Scientist: How does a small protein grip a helical surface where greasy side chains lie among charged ones? It has to cover the hydrocarbon without stranding a charge or facing it with another of the same sign. That is the problem at this site on a DUF4364 domain-containing protein from Clostridiaceae.

The target sequence is: MFEDTLELAENKLLLLYILHKLEFPISKNQFTEIILENNFMNYFILQQYISELISSNFVKSEQKDNKHSVSITHSGTKVLNLFINRLSIDKKDLIDKYISSNLHNIKNAISVTADYTIANKNSFIVDLKAIENDITLIDIKLNVVSNKQARDLCNKWKSSSSEIYNKIINLLTND

The starting minibinder, of 64 residues, is: SEEEARRRVVAAEREIARQYRQMEDPELKPLLLDFVARARERARTPQELAEFLEAVAALFREPQ

Predicted structure:
Amino acid sequence: MFEDTLELAENKLLLLYILHKLEFPISKNQFTEIILENNFMNYFILQQYISELISSNFVKSEQKDNKHSVSITHSGTKVLNLFINRLSIDKKDLIDKYISSNLHNIKNAISVTADYTIANKNSFIVDLKAIENDITLIDIKLNVVSNKQARDLCNKWKSSSSEIYNKIINLLTND
Amino acid sequence: SEEEARRRVVAAEREIARQYRQMEDPELKPLLLDFVARARERARTPQELAEFLEAVAALFREPQ
Repeated sequence: MFEDTLELAENKLLLLYILHKLEFPISKNQFTEIILENNFMNYFILQQYISELISSNFVKSEQKDNKHSVSITHSGTKVLNLFINRLSIDKKDLIDKYISSNLHNIKNAISVTADYTIANKNSFIVDLKAIENDITLIDIKLNVVSNKQARDLCNKWKSSSSEIYNKIINLLTND
Repeated sequence: SEEEARRRVVAAEREIARQYRQMEDPELKPLLLDFVARARERARTPQELAEFLEAVAALFREPQ
């Protein structure tokens, strides 16, 4: 309770900073993922702060086709610029690095995952998945015979999933 | 209008004063005053002052 009030203004400014750095509307789900992945605050507190920022007209929420997107307003940008020196330099650096490394996926609301588990003594099950706008685009399960092969497939998927997906679709549709 | 901006400033100041009185944390009161001082330092018009003080009140508003 007391710790929450001490960080109240900084956390709201942090949310504005992220939206400002993105420069485009993002889905509320993707915004939530950014905050939780970086351990900035918990889900419940995040939703309360988003609601307050919308009510104060610092954040705009738009709903189209049951998809909620959020973006910073002109008023929100003025507030951020006025108080940007109250944000920790370490948090700003973390956000800048995270956004620069993930901009493509954030902009396209893309979640790419790759995992593998032991299937039996001599094999592994690799699970390669891509989700766009909360819709599973593709989910591939592969049986492979070595840890190295499983890891290589996961690394390749993480780096090239869009290209691989397009090639699969082209093969299935254009023969 | 300038008169509307002055009314907004008074309303924002009343809300900030309420927030200040309700704060029990010894670190939070100086922080609120620092934000208010920044807002007053940077505002160049009555309209900007209203906007900046309203922003301070919004930043310190409790979610519940």

Colleague: The binder meets the site mainly with its second and third helices, which lie against target residues including Ala9, Leu13, Val79, Leu82 and Phe83. All the structures and binding effects here come from computed models of the complex rather than from measurement.

Scientist: Does L59Y strengthen or weaken the complex with the target?

Colleague: It is predicted to weaken it. Leu59, on the binder's third helix, nestles among the target's Ala9, Leu13, Val79 and Phe83. With tyrosine there, the binder cannot be placed reliably. The likely trouble is that a large ring with a polar tip fits poorly into this hydrophobic hollow. The starting sequence remains the working design.

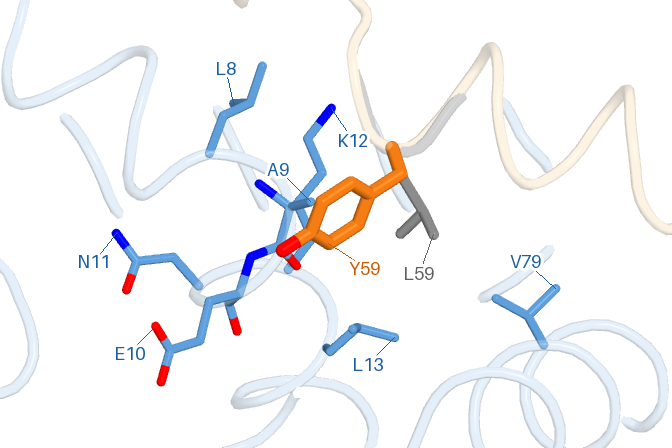
L59Y laid onto the earlier pose near target Ala9, Leu13 and Val79, with the old side chain gray, the new one orange and target residues blue. Throughout, dashed lines are the polar contacts of just the one model drawn; some don't hold up in repeat predictions, and the text doesn't count them.

Scientist: How does A55E rate: better binder, worse binder, or equivalent?

Colleague: A worse binder, by prediction. The binder's Ala55, also on the third helix, rests against target Val79, and the glutamate mutant has no dependable binding geometry. Pressing a carboxylate against hydrocarbon probably strips away its water with nothing in return. Alanine stays.

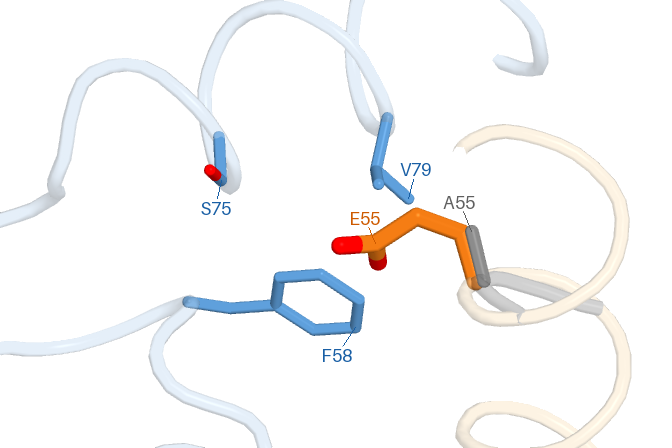
A55E laid onto the earlier pose, with target Phe58, Ser75 and Val79.

Scientist: Does V56L strengthen binding to the target?

Colleague: No, predicted binding gets weaker. Val56 on the binder's third helix touches target Phe83, while the leucine mutant's placement is uncertain. Both side chains are hydrophobic, so shape is the likelier issue, with leucine perhaps reaching too far for the space. Valine is retained.

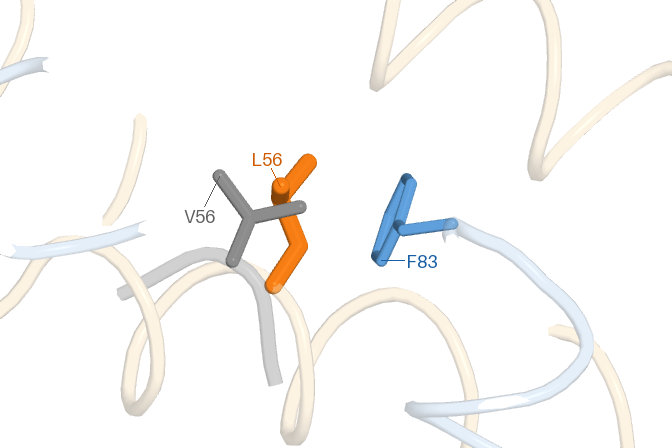
V56L beside target Phe83.

Scientist: Is the complex stronger or weaker with P63W?

Colleague: Weaker in the models, so proline stays. Pro63 lies in the binder's tail, against the target's Gln48 and Tyr49. Tryptophan offers more surface, yet yields no trustworthy arrangement of the complex. Proline's compact ring and restricted backbone may help seat the tail.

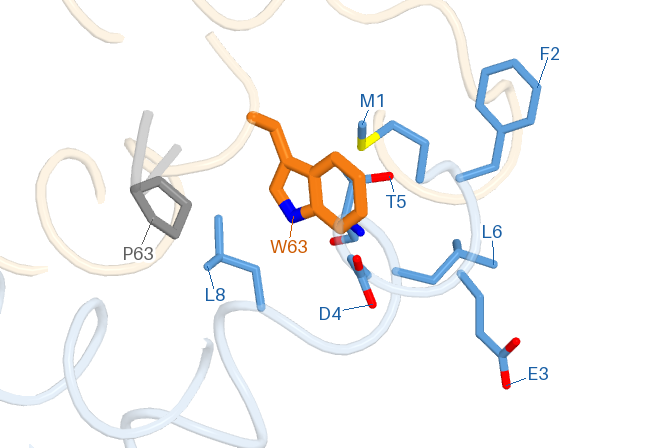
P63W laid onto the earlier pose, with target residues including Phe2, Asp4, Thr5 and Leu8.

Scientist: Is the F60I mutant better, worse, or equivalent?

Colleague: It is computed to be a worse binder and is set aside. Phe60, at the end of the binder's third helix, covers target Ala9. With isoleucine the docking becomes unclear. A broad ring plausibly covers so small a residue better than a shorter, beta-branched side chain, which also suits a helix less well.

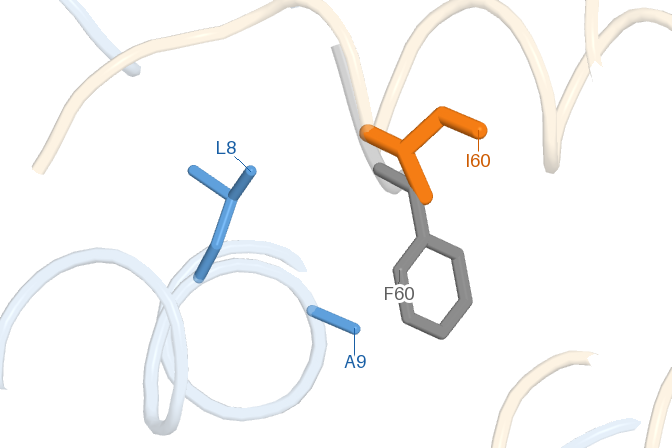
F60I laid onto the earlier pose, next to target Leu8 and Ala9.

Scientist: Does E62D make the binder hold more tightly?

Colleague: No, modelled binding stays about the same. Glu62 in the binder's tail only grazes the target's Thr5, Leu8 and Glu52, and aspartate still brushes Leu8 and Glu52. Shortening so loosely engaged a side chain seems to matter little. The working design keeps glutamate.

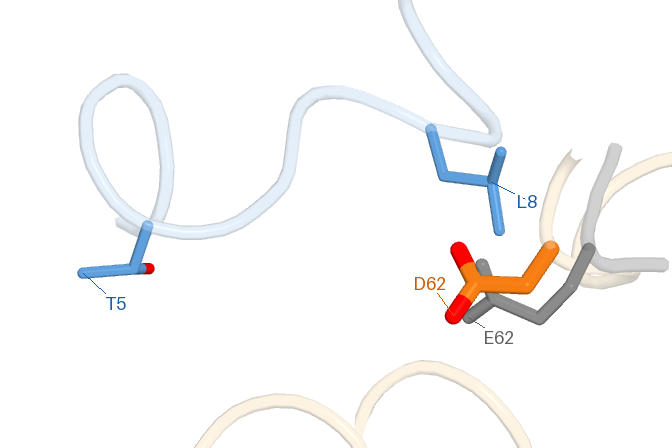
E62D near target Thr5 and Leu8.

Scientist: Does R38Q strengthen or weaken the complex?

Colleague: It strengthens the predicted complex. Arg38, on the binder's second helix, hydrogen-bonds to the backbone of target Leu82 and leans on Leu82 and Phe83. Glutamine keeps the backbone bond and the Phe83 contact, gives up the packing against Leu82, and adds hydrogen bonds to target Asn85 and Arg86. A neutral amide that both donates and accepts hydrogen bonds probably suits the neighborhood of Arg86 better than another positive charge. R38Q enters the working design.

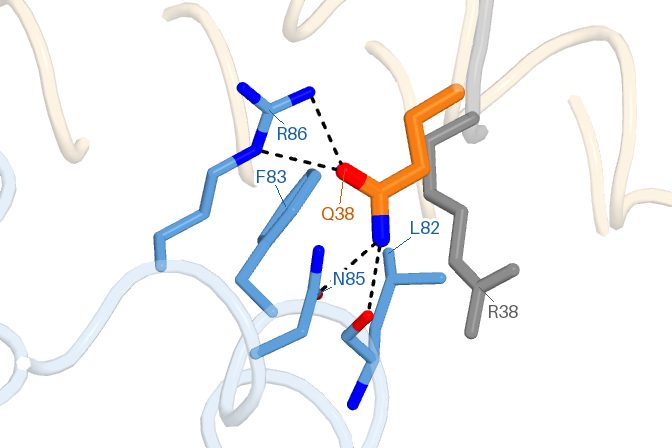
R38Q with target Leu82, Phe83, Asn85 and Arg86.

Scientist: On that background, is F52Q better, worse, or equivalent?

Colleague: A far worse binder, the predictions say. Phe52 on the binder's third helix lies against target Leu82, and with glutamine no convincing bound arrangement emerges. An amide is presumably a poor substitute for a ring beside leucine, and the binder's own packing could suffer too. Phenylalanine stays.

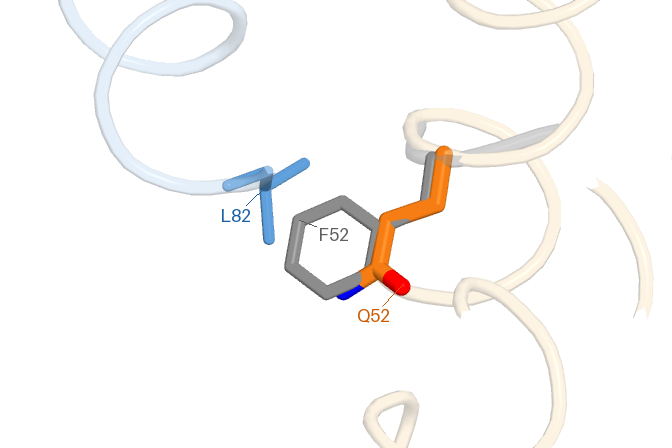
F52Q beside target Leu82.

Scientist: Does E27R strengthen binding?

Colleague: Yes, predicted binding becomes much stronger, and E27R joins R38Q in the working design. On the binder's second helix, Glu27 and Arg27 both rest on target Leu6, so the direct contacts do not explain the gain. My inference is electrostatic: that stretch of the target carries Glu3, Asp4 and Glu7, and should welcome a positive neighbor.

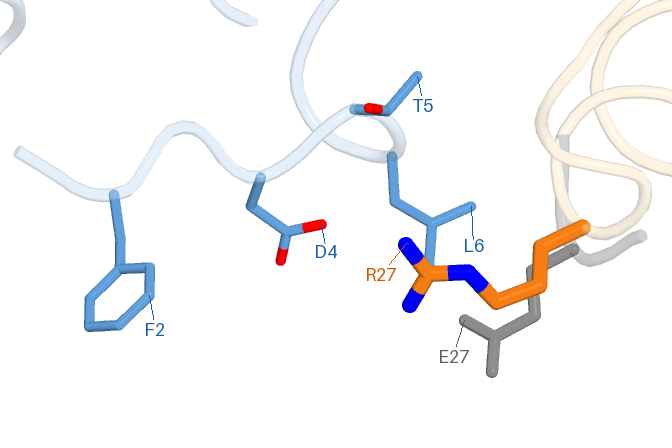
E27R with target Phe2, Asp4, Thr5 and Leu6.

Scientist: Does R27A then strengthen or weaken the complex?

Colleague: It greatly weakens the modelled complex. Alanine scarcely reaches target Leu6, where arginine makes firm contact, and elsewhere binder Leu59 loses its contact with target Lys12. This suggests that arginine does more than remove an acid, contributing its own length, charge or both. Arg27 is kept.

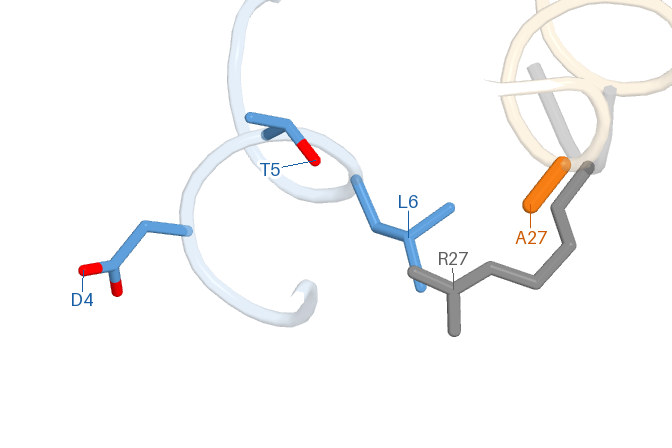
R27A with target Asp4, Thr5 and Leu6.

Scientist: How about F52K: better, worse, or equivalent?

Colleague: Far worse in predicted binding, so it is dropped. Lysine still touches target Leu82, as phenylalanine does, but binder Leu59 loses touch with target Lys12, and binder Asp25 comes near the like charge of target Asp4. A flexible, charged chain may fail to support the interface as a ring does.

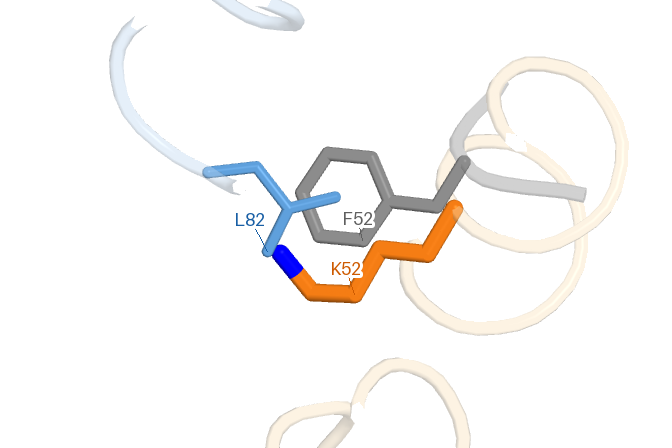
F52K beside target Leu82.

Scientist: Does E62Q improve binding?

Colleague: No, it is expected to stay about the same. The binder's Glu62 skims target Leu8 and Glu52, whereas glutamine skims only Leu8. Removing the charge has as little effect as shortening the side chain, which fits a position on the fringe of the interface. Glu62 remains.

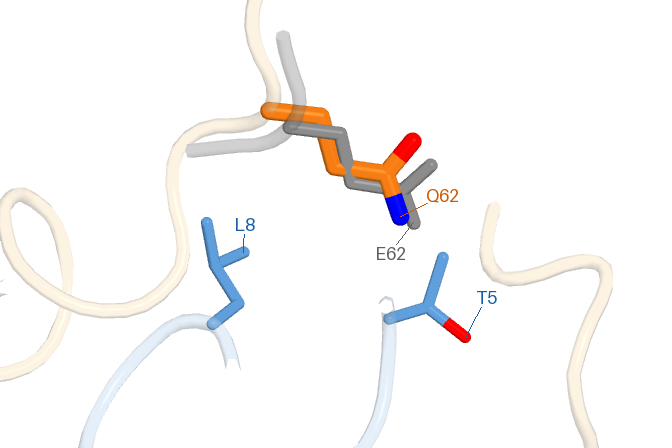
E62Q near target Thr5 and Leu8.

Scientist: Does E51R make the complex stronger or weaker?

Colleague: Much weaker, by prediction. Glu51 on the binder's third helix forms a salt bridge with target Lys78. Arginine puts a positive charge beside that lysine, and the contact between binder Leu59 and target Lys12 also disappears. Turning attraction into repulsion is the probable cause, and glutamate stays.

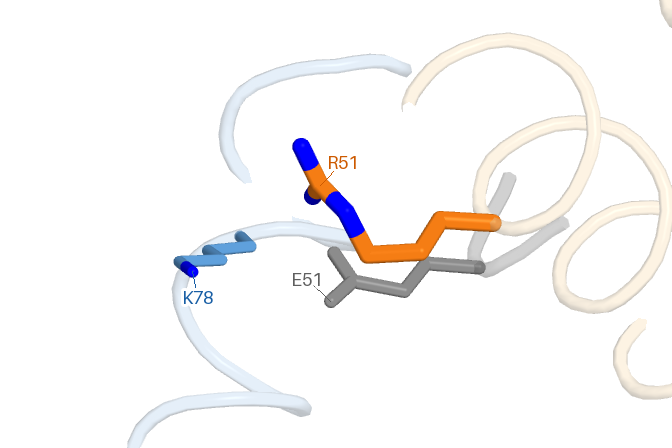
E51R beside target Lys78.

Scientist: How does F35Y rate: better, worse, or equivalent?

Colleague: A better binder in the models. Phe35 on the binder's second helix sits against target Ala9, Phe83 and Arg86, and tyrosine has the same partners, so the contacts leave the gain unexplained. Perhaps the hydroxyl suits the polar border of the patch while the ring preserves the packing. The working design now carries E27R/F35Y/R38Q.

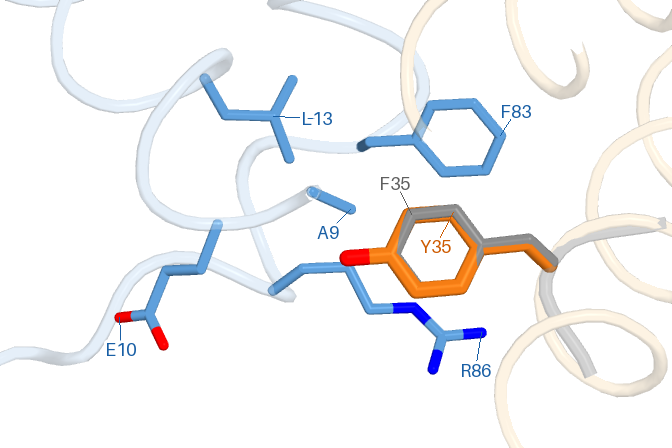
F35Y among target Ala9, Glu10, Leu13, Phe83 and Arg86.

Scientist: Does F52Y strengthen binding?

Colleague: No, computed binding is about the same, and the binder keeps Phe52. Tyrosine lies against target Leu82 just as phenylalanine does. Taken with the glutamine and lysine mutants, this suggests that the position favors an aromatic ring and is indifferent to an added hydroxyl.

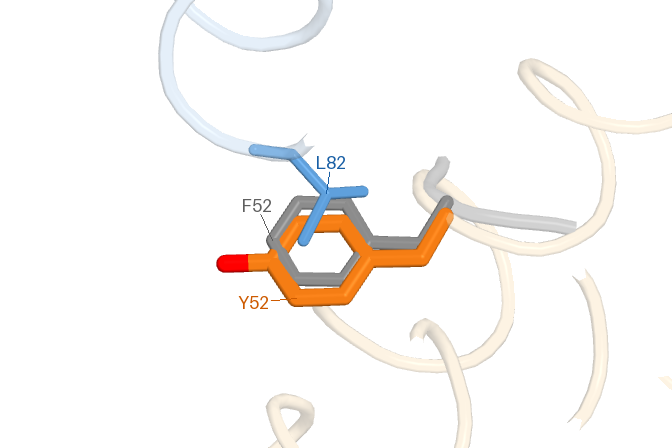
F52Y beside target Leu82.

Scientist: Does I16L strengthen or weaken the complex?

Colleague: It is predicted to do neither. Position 16 is on the binder's first helix, where neither side chain makes lasting contact with the target. Elsewhere, binder Arg61 gains contact with target Glu52 while binder Leu59 loses it with target Lys12, so that loss alone need not be costly. Isoleucine stays.

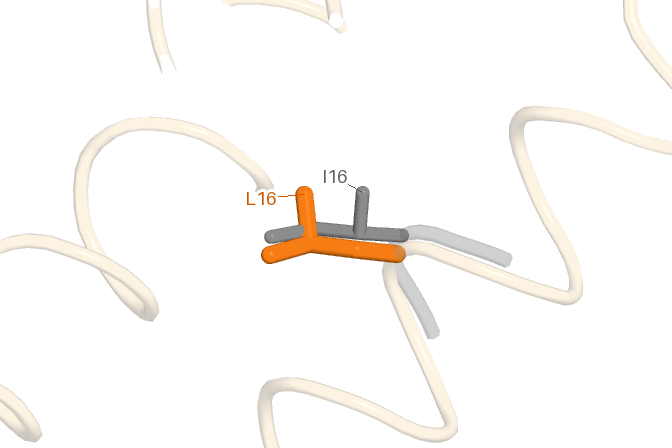
I16L, with no target residue close enough to be drawn.

Scientist: Is Y35E a better binder, a worse one, or equivalent?

Colleague: A far worse one, according to the models. The ring of binder Tyr35 spans target Ala9, Phe83 and Arg86, and with glutamate the complex has no reliable geometry. An acid could in principle pair with Arg86, but that apparently cannot repay losing the ring and bringing charge onto a hydrophobic surface. Tyrosine is retained.

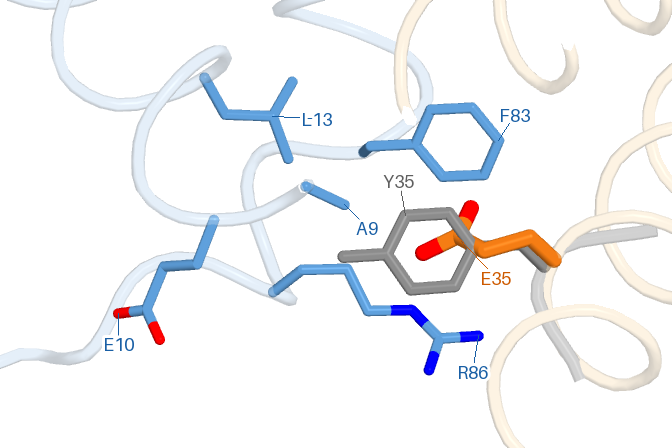
Y35E laid onto the earlier pose, with target Ala9, Glu10, Leu13, Phe83 and Arg86.

Scientist: Does Y35G strengthen binding?

Colleague: No, predicted binding gets far weaker, and Tyr35 stays in the binder. Glycine has no side chain to set against target Ala9, Phe83 and Arg86, and the mutant cannot be positioned with any certainty. No charge is introduced, so losing the ring may be damaging in itself, though glycine could also loosen the helix.

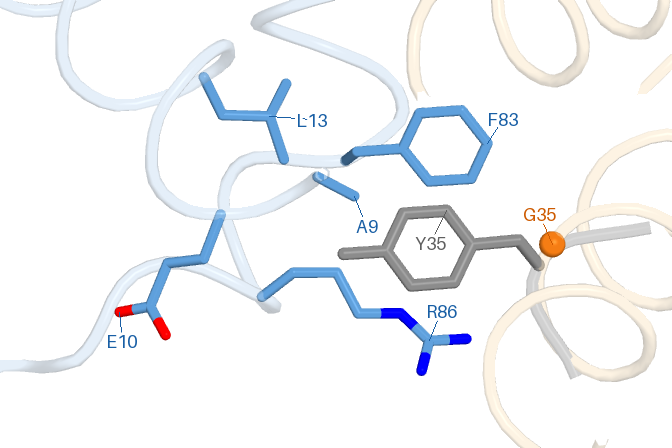
Y35G laid onto the earlier pose, with target Ala9, Glu10, Leu13, Phe83 and Arg86.

Scientist: Which design ranks highest overall?

Colleague: The E27R/F35Y/R38Q mutant, which is predicted to bind far better than the start. Its interface is modelled with confidence and includes a salt bridge from binder Arg27 to target Asp4, in keeping with the electrostatic reading of that position.

Its sequence is: SEEEARRRVVAAEREIARQYRQMEDPRLKPLLLDYVAQARERARTPQELAEFLEAVAALFREPQ

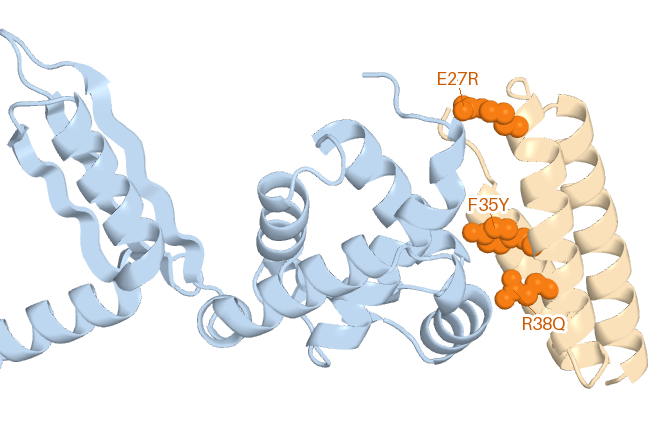
The whole final complex, with the target pale blue, the binder pale orange and the side chains changed by E27R/F35Y/R38Q as orange spheres.

Scientist: So what does this target want from a binder?

Colleague: The predictions favor a closely fitted hydrophobic center. That means an aromatic ring at binder position 35, preferably tyrosine, against target Ala9, Phe83 and Arg86, and phenylalanine or tyrosine at binder position 52 against target Leu82. The binder's Ala55, Val56, Leu59, Phe60 and Pro63 each outrank their replacement, though a single alternative apiece leaves other options open.

Around that center, they favor complementary polar groups on the binder: Arg27 by the target's Asp4 and Leu6, Glu51 opposite target Lys78, and Gln38 hydrogen-bonding to the target's Asn85, Arg86 and Leu82 backbone. Conservative changes at binder positions 16 and 62 make little difference. The models argue against adding bulk where the fit already looks snug, trading the interface rings for non-aromatic side chains, and putting charge on the hydrophobic patch or a positive group beside target Lys78.